Q: What surface does this nanobody cover on its target, a DUF6894 domain-containing protein from Microvirga?

Target: MAHCYFDVLNGKQVMRDDEGSEFDSLDTAVQGVARSAAEIGTDRLAKSDTSHVVIVVRDEQDQRACTVTASMKIDWHDQSPQTYHLWSA

Starting nanobody: QVQLQESGGGLVQAGGSLRLSCAASGTISNILVTGWYRQAPGKEREFVATISNEDIKEYADSVKGRFTISRDNAKNTVYLQMNSLKPEDTAVYYCAVFMLAPSPSGGLEEYWGQGTQVTVSS

The predicted pose of the binder on its target:
């Protein structure tokens, strides 16, 4: 059993976790955090062309166990009017 | 241990431009994100723009296409170029830095500047 704390940074703010949560192991906690970071990043990308999400995992001794970063972007290619493309307007 | 100094605010006519600067000093090696936020009278503080240490930039919808965030790593300074200013952009603009704590203990830390006033007259 491991008690872990998660601080989240998104493009809007930092949210510090003062309560923490119980997990079977540190590895289980980190796997859940990685999934969560990807989900937050995907949700933000749906509202913007980019997202940058950082989650810091702290143990009971306030030591940083890992930092999970999810960075995503949409790179739009030039959509200028051209006469040779099937999807051209 | 991080101090932020905003500059570049002032009075400008609608359609004009201003460039805000945020200079960071102190223990700055672990900065993850630097950003600009604003607060108009009677409103909550709102996100304007951020830039990450990986150069990922985000903008509020209300400023996209008019504002540009950039960074000069040699000067530890982040800029907000504000073009096509509108009266609705009138606010106190705050710089914020989000970073890992300098020691191995501790998590994310946030530091804020004191703000710079931007006033856009019609």
């Amino acid at each position: 059993m491991a008690h872990c704390y998660f601080d989240v940074l998104n493009g809007k703010q930092v949210m510090r976790d003062d309560e923490g949560s119980e997990f079977d192991s540190l590895d289980t906690a980190v796997q859940g955090v990685a999934r969560s970071a990807a989900e937050i990043g995907t949700d933000r990308l749906a509202k913007s062309d980019t997202s940058h999400v950082v989650i810091v995992v702290r143990d009971e001794q306030d030591q940083r166990a890992c930092t999970v970063t999810a960075s995503m972007k949409i790179d739009w290619h030039d959509q200028s009017p051209q006469t040779y493309h099937l999807w051209s307007a | 241990q991080v101090q932020l100094q905003e500059s570049g605010g002032g009075l400008v006519q609608a359609g004009g431009s201003l460039r805000l600067s945020c200079a960071a000093s102190g223990t700055i090696s672990n900065i993850l994100v630097t950003g600009w936020y604003r607060q108009a009278p009677g409103k909550e503080r709102e996100f304007v723009a951020t830039i990450s240490n990986e150069d990922i930039k985000e903008y509020a919808d209300s400023v996209k296409g008019r504002f540009t965030i950039s960074r000069d790593n040699a000067k530890n300074t982040v800029y907000l170029q504000m073009n096509s200013l509108k009266p609705e952009d009138t606010a106190v603009y705050y710089c914020a830095v989000f970073m890992l704590a300098p020691s191995p203990s501790g998590g994310l830390e946030e530091y804020w500047g004191q703000g710079t006033q931007v006033t856009v007259s019609s």

A: Mostly strands and their neighbouring loops. CDR1 and CDR3 cover a hydrophobic patch formed by target L9, V14, V54 and V56. CDR3 also follows the target's D62–R64 loop, while CDR2 lies against target T50, H52 and S71. Numbering is sequential along each chain, not by an antibody scheme. All structures and outcomes here come from computation rather than measurement.

Q: Will the target be bound less tightly after S105A/L108I?

A: No, about equally tightly in the prediction, so the starting design remains the baseline. In CDR3, residue 105 only grazes the target either way. I108 keeps leucine's backbone hydrogen bonds to target D7 and R16 but gives up packing against target V8 and L9, apparently at little cost.

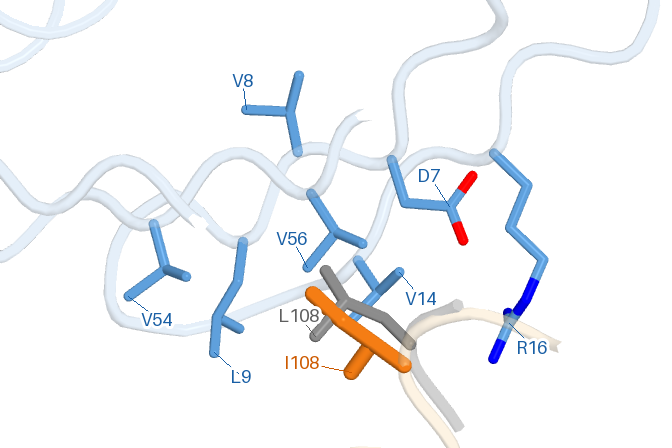
L108I beside target D7, V8, L9, V14 and V56, with the old side chain gray, the new one orange and target residues blue. Each close-up shows one of several predicted models, with close polar atoms joined by dashes; the text counts only contacts that most of the models share.

Q: Does V33T/L100E favour or disfavour binding?

A: It is predicted to favour binding and becomes the baseline. In CDR1, T33 loosens valine's contact with target L9. In CDR3, L100 rests against target R64, whereas E100 lies against target V56 and hydrogen-bonds to target T67. That bond may explain the gain, though neither substitution is tested alone.

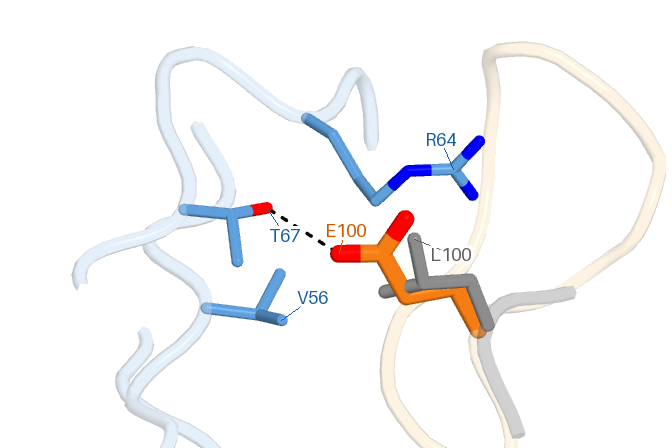
L100E with target V56, R64 and T67.

Q: Assume S105D/L108V is introduced. Is binding predicted to drop?

A: Yes, sharply, so the baseline stays. D105 loses serine's backbone hydrogen bond to target R64 and brings a negative charge near target D62. The shorter V108 no longer packs against target V8 and L9. Either change could contribute.

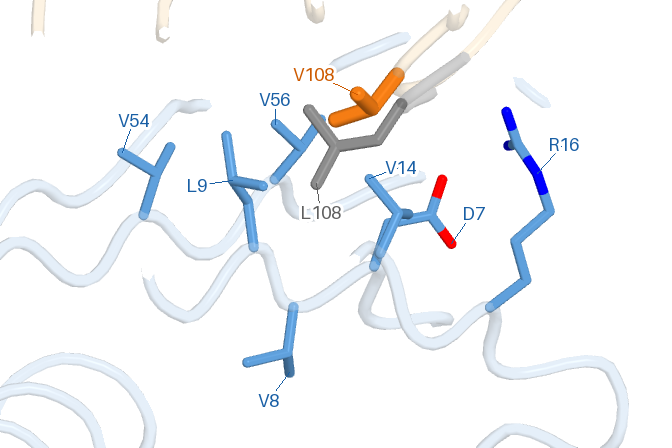
L108V with target D7, V8, L9, V14 and V56.

Q: Will the target be held less tightly after S103K?

A: Yes, less tightly as modelled, and serine stays. This CDR3 position keeps its backbone hydrogen bond to target R64, while binder E100 loses contact with target V56. The cost may therefore be indirect.

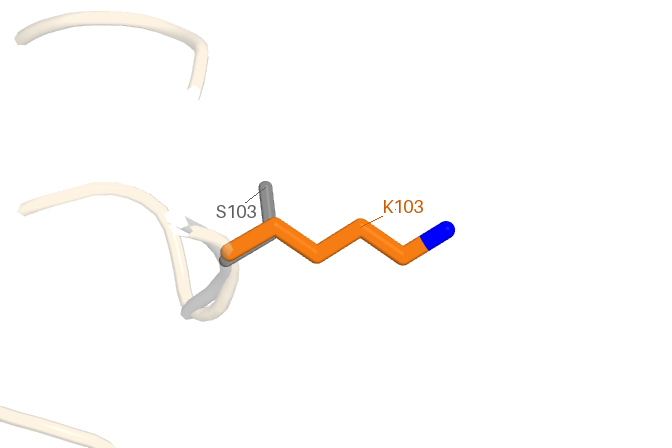
S103K, with no target residue close enough to draw.

Q: Comment on whether I28T/K57T favours or disfavours binding.

A: It favours predicted binding, and both substitutions join the baseline. Residue 28 in CDR1 has no lasting target contact in either form, and residue 57 in CDR2 keeps its backbone hydrogen bond to target T50. The contacts do not explain this gain.

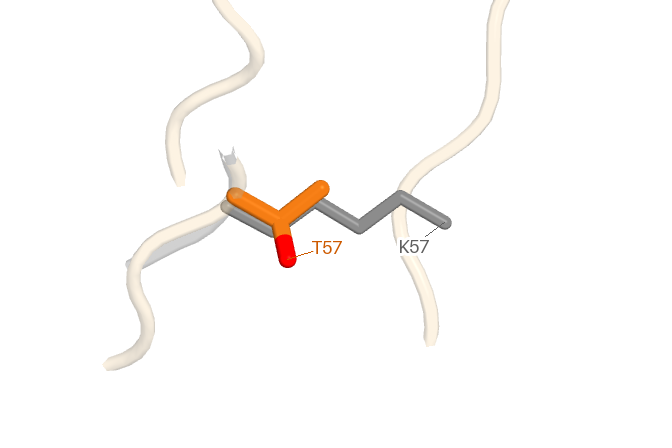
K57T, with no target residue near enough to show.

Q: Suppose S103G is made. Is binding expected to fall?

A: No, it is expected to stay level, and the baseline is unchanged. Glycine keeps the hydrogen bond to target R64, which uses the binder's backbone and needs no serine hydroxyl.

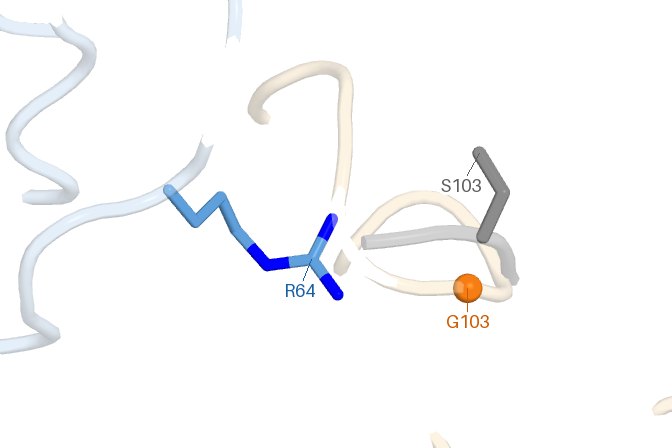
S103G beside target R64.

Q: Will I56D/S105V loosen the hold on the target?

A: No, the computed hold is about the same, and neither is kept. In CDR2, aspartate gives up isoleucine's packing against target T50, S51 and H52. V105 trades a backbone hydrogen bond to target R64 for packing against target D62. Binder E54 gains contact with target H52, which may offset some losses.

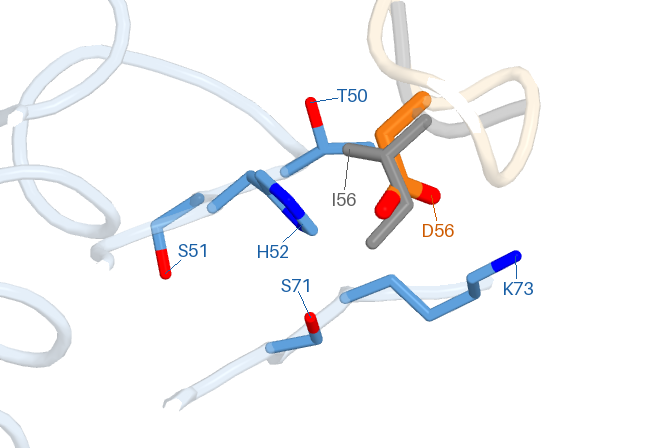
I56D with target T50, S51, H52, S71 and K73.

Q: Is P104L/G107M favourable or unfavourable for binding?

A: Strongly unfavourable in the prediction, so it is set aside. In the baseline's CDR3, P104 shares a backbone-to-backbone hydrogen bond with target R64, and G107 skims target D7, V56, R58 and R64. The variant cannot be placed reliably, so its contacts are unknown. Proline restricts the backbone and glycine permits unusual turns, so replacing both may disrupt the loop's shape.

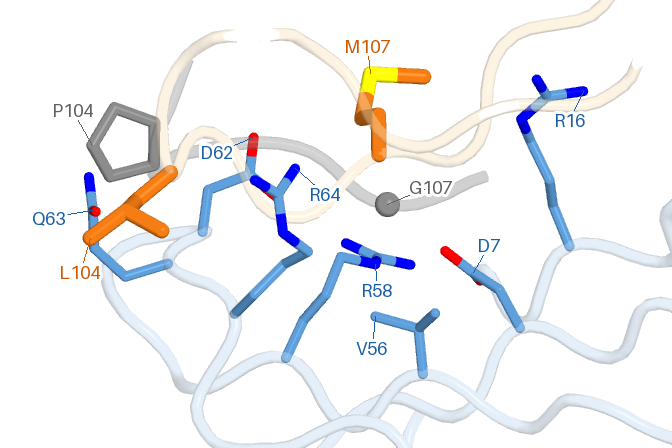
P104L/G107M with target D7, V56, R58, D62 and R64.

Q: With T50N/A101L in the binder, is binding predicted to drop?

A: Yes, by a large margin, and the baseline stands. N50 in CDR2 still hydrogen-bonds to the backbone of target G11, and the backbone of L101 in CDR3 still bonds to target R64. Binder E109 even gains a salt bridge to target R16, so the contacts leave the loss unexplained.

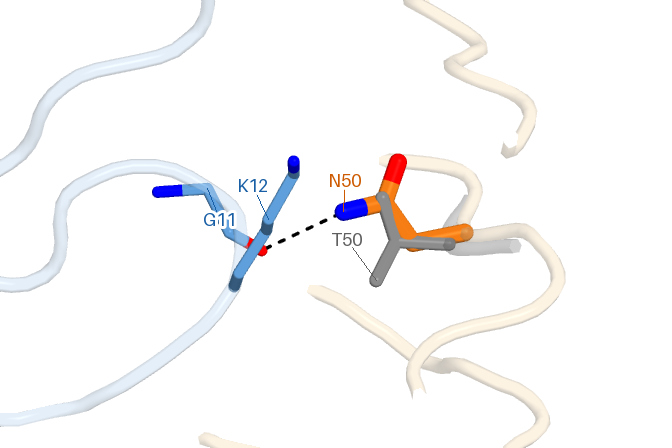
Binder T50N with target G11 and K12.

Q: Will the target be bound less tightly after G106E?

A: Yes, far less tightly as modelled, so glycine stays. The backbone of G106 in CDR3 hydrogen-bonds to target D62 and R64, but glutamate keeps only the bond to R64. A side chain probably obstructs the close approach to D62, and like charges may add repulsion.

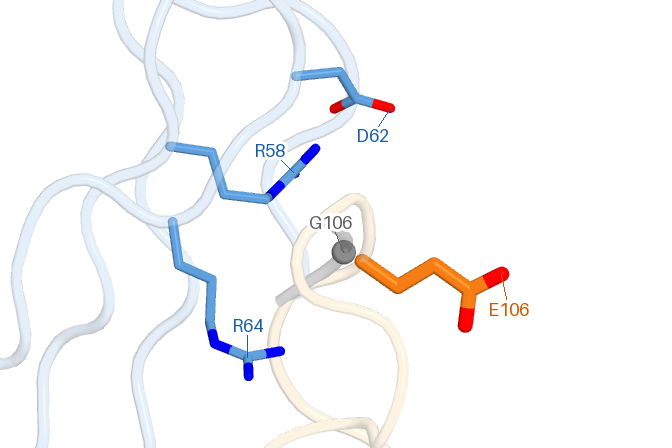
G106E with target R58, D62 and R64.

Q: Does I56L favour or disfavour binding?

A: It favours computed binding and enters the baseline. Leucine keeps the packing against target T50 and H52, leaves target S51, and reaches target S71 and K73. The two side chains are the same size, but leucine branches farther from the backbone, which seems to fit better across these strands.

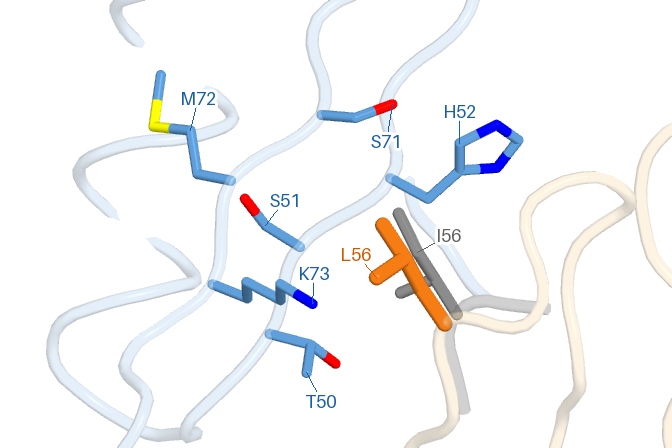
I56L with target T50, S51, H52, S71 and K73.

Q: Assume L56Y/G106A is introduced. Is binding expected to weaken?

A: Yes, it is expected to weaken greatly, and neither is adopted. Y56 loses leucine's contact with target K73, and binder E54 loses its hydrogen bond to target S71. A106 loses the bonds to target D62, suggesting that even a methyl group is too much there, although tyrosine may share the blame.

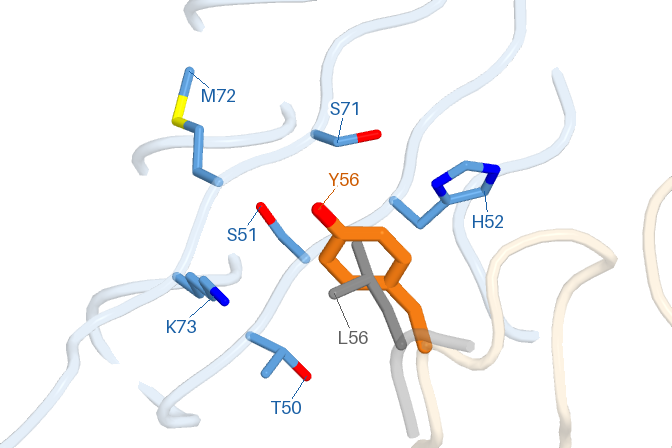
L56Y with target T50, H52, S71 and K73.

Q: Will S105K/G106Y leave the target less tightly bound?

A: Yes, much less tightly in the prediction, so the baseline holds. Residue 105 remains at the fringe, while Y106 loses the bonds to target D62 and binder L56 slips off target H52. Acidic, small and aromatic replacements for G106 all lose the same bonds, which points to a need for glycine itself.

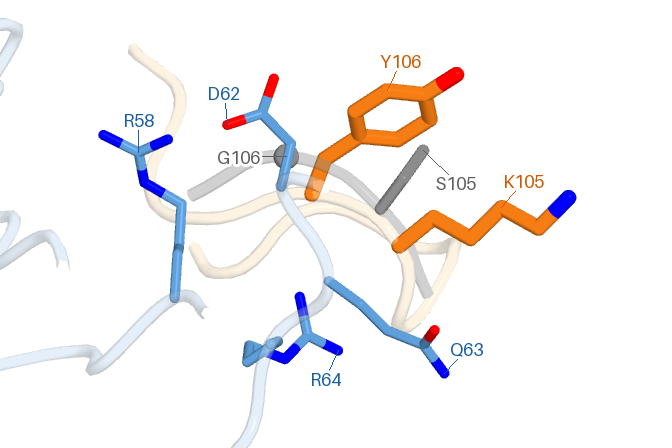
S105K/G106Y with target R58, D62, Q63 and R64.

Q: Comment on whether L32Y favours or disfavours binding.

A: It is predicted to disfavour binding, and leucine stays. In CDR1, L32 touches target L9 and V54, but tyrosine keeps only V54. Binder E100 also trades its contacts with target V56 and T67 for a salt bridge to target R64. The larger ring may fit the hydrophobic patch poorly.

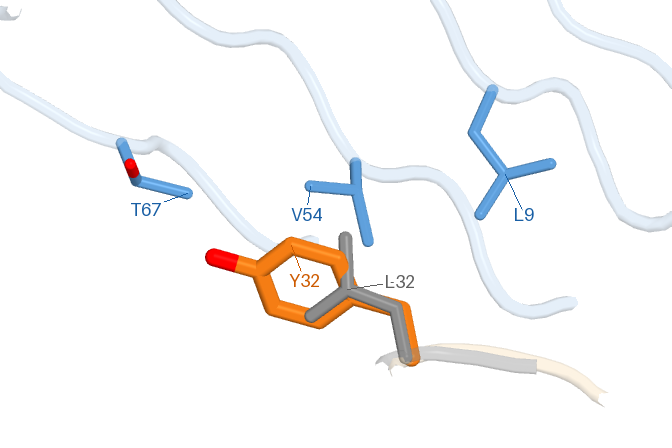
L32Y with target L9, V54 and T67.

Q: Suppose E58S is made. Is binding predicted to drop?

A: No, it is predicted to stay level, and the baseline keeps glutamate. Serine removes this CDR2 position's salt bridge to target R44, while binder K64 gains a hydrogen bond to the backbone of target K47. The bridge may be worth little, or the new bond may compensate.

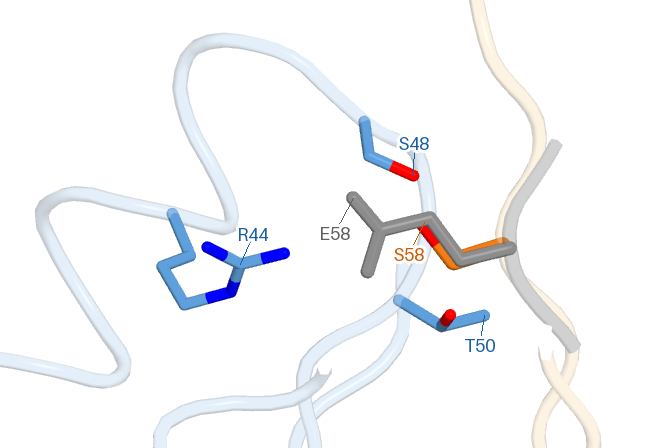
E58S with target R44, S48 and T50.

Q: Will the target be held less tightly after F98L/S105H?

A: Yes, less tightly as computed, so the pair is dropped. In CDR3, L98 keeps phenylalanine's contacts with target L9, K12 and V14 and adds Q13, while H105 settles against target Q63, which serine only brushes. The aromatic ring may cover the patch better, but the contacts show no clear cause.

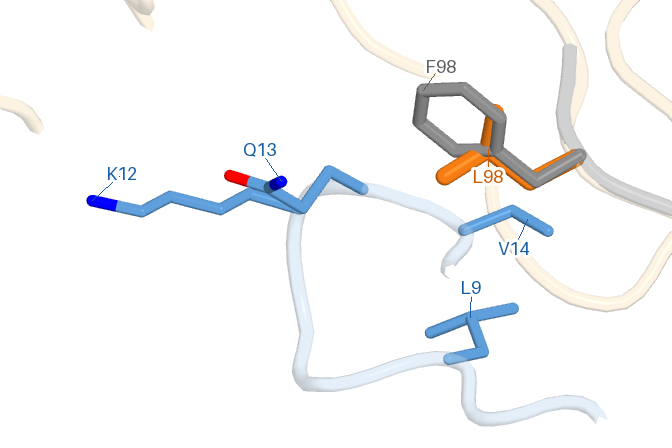
F98L with target L9, K12, Q13 and V14.

Q: Which design comes out best over these steps?

A: The one carrying I28T/V33T/I56L/K57T/L100E. Its predicted binding is far better than the start's, and its interface is modelled with confidence.

Final nanobody: QVQLQESGGGLVQAGGSLRLSCAASGTTSNILTTGWYRQAPGKEREFVATISNEDLTEYADSVKGRFTISRDNAKNTVYLQMNSLKPEDTAVYYCAVFMEAPSPSGGLEEYWGQGTQVTVSS

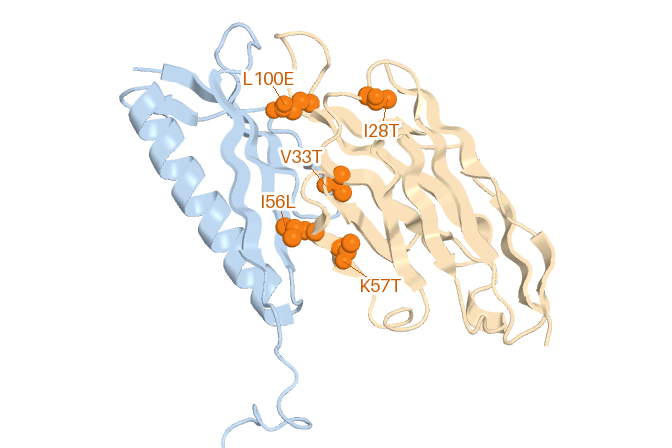
The final complex, with the target pale blue, the binder pale orange and side chains that differ from the start as orange spheres.

Q: What does this target want from a binder?

A: The predictions favour hydrophobic side chains over the patch around target L9, supplied by binder L32, F98 and L108. They favour leucine at binder position 56, spanning target T50, H52, S71 and K73, the only gain traced to a single substitution. Binder E100, bonded to target T67, and threonines at 28, 33 and 57 are supported only as parts of pairs.

Along the target's D62–R64 loop, they favour a CDR3 that bonds through its backbone, with glycine at 106, a small residue at 103, and probably P104 and G107 intact. Binder position 58 can spare its salt bridge, and 105 appears to tolerate alanine or valine. The predictions argue against a side chain at 106, lysine at 103 and tyrosine at 32, and against the pairs S105D/L108V, P104L/G107M, T50N/A101L and F98L/S105H.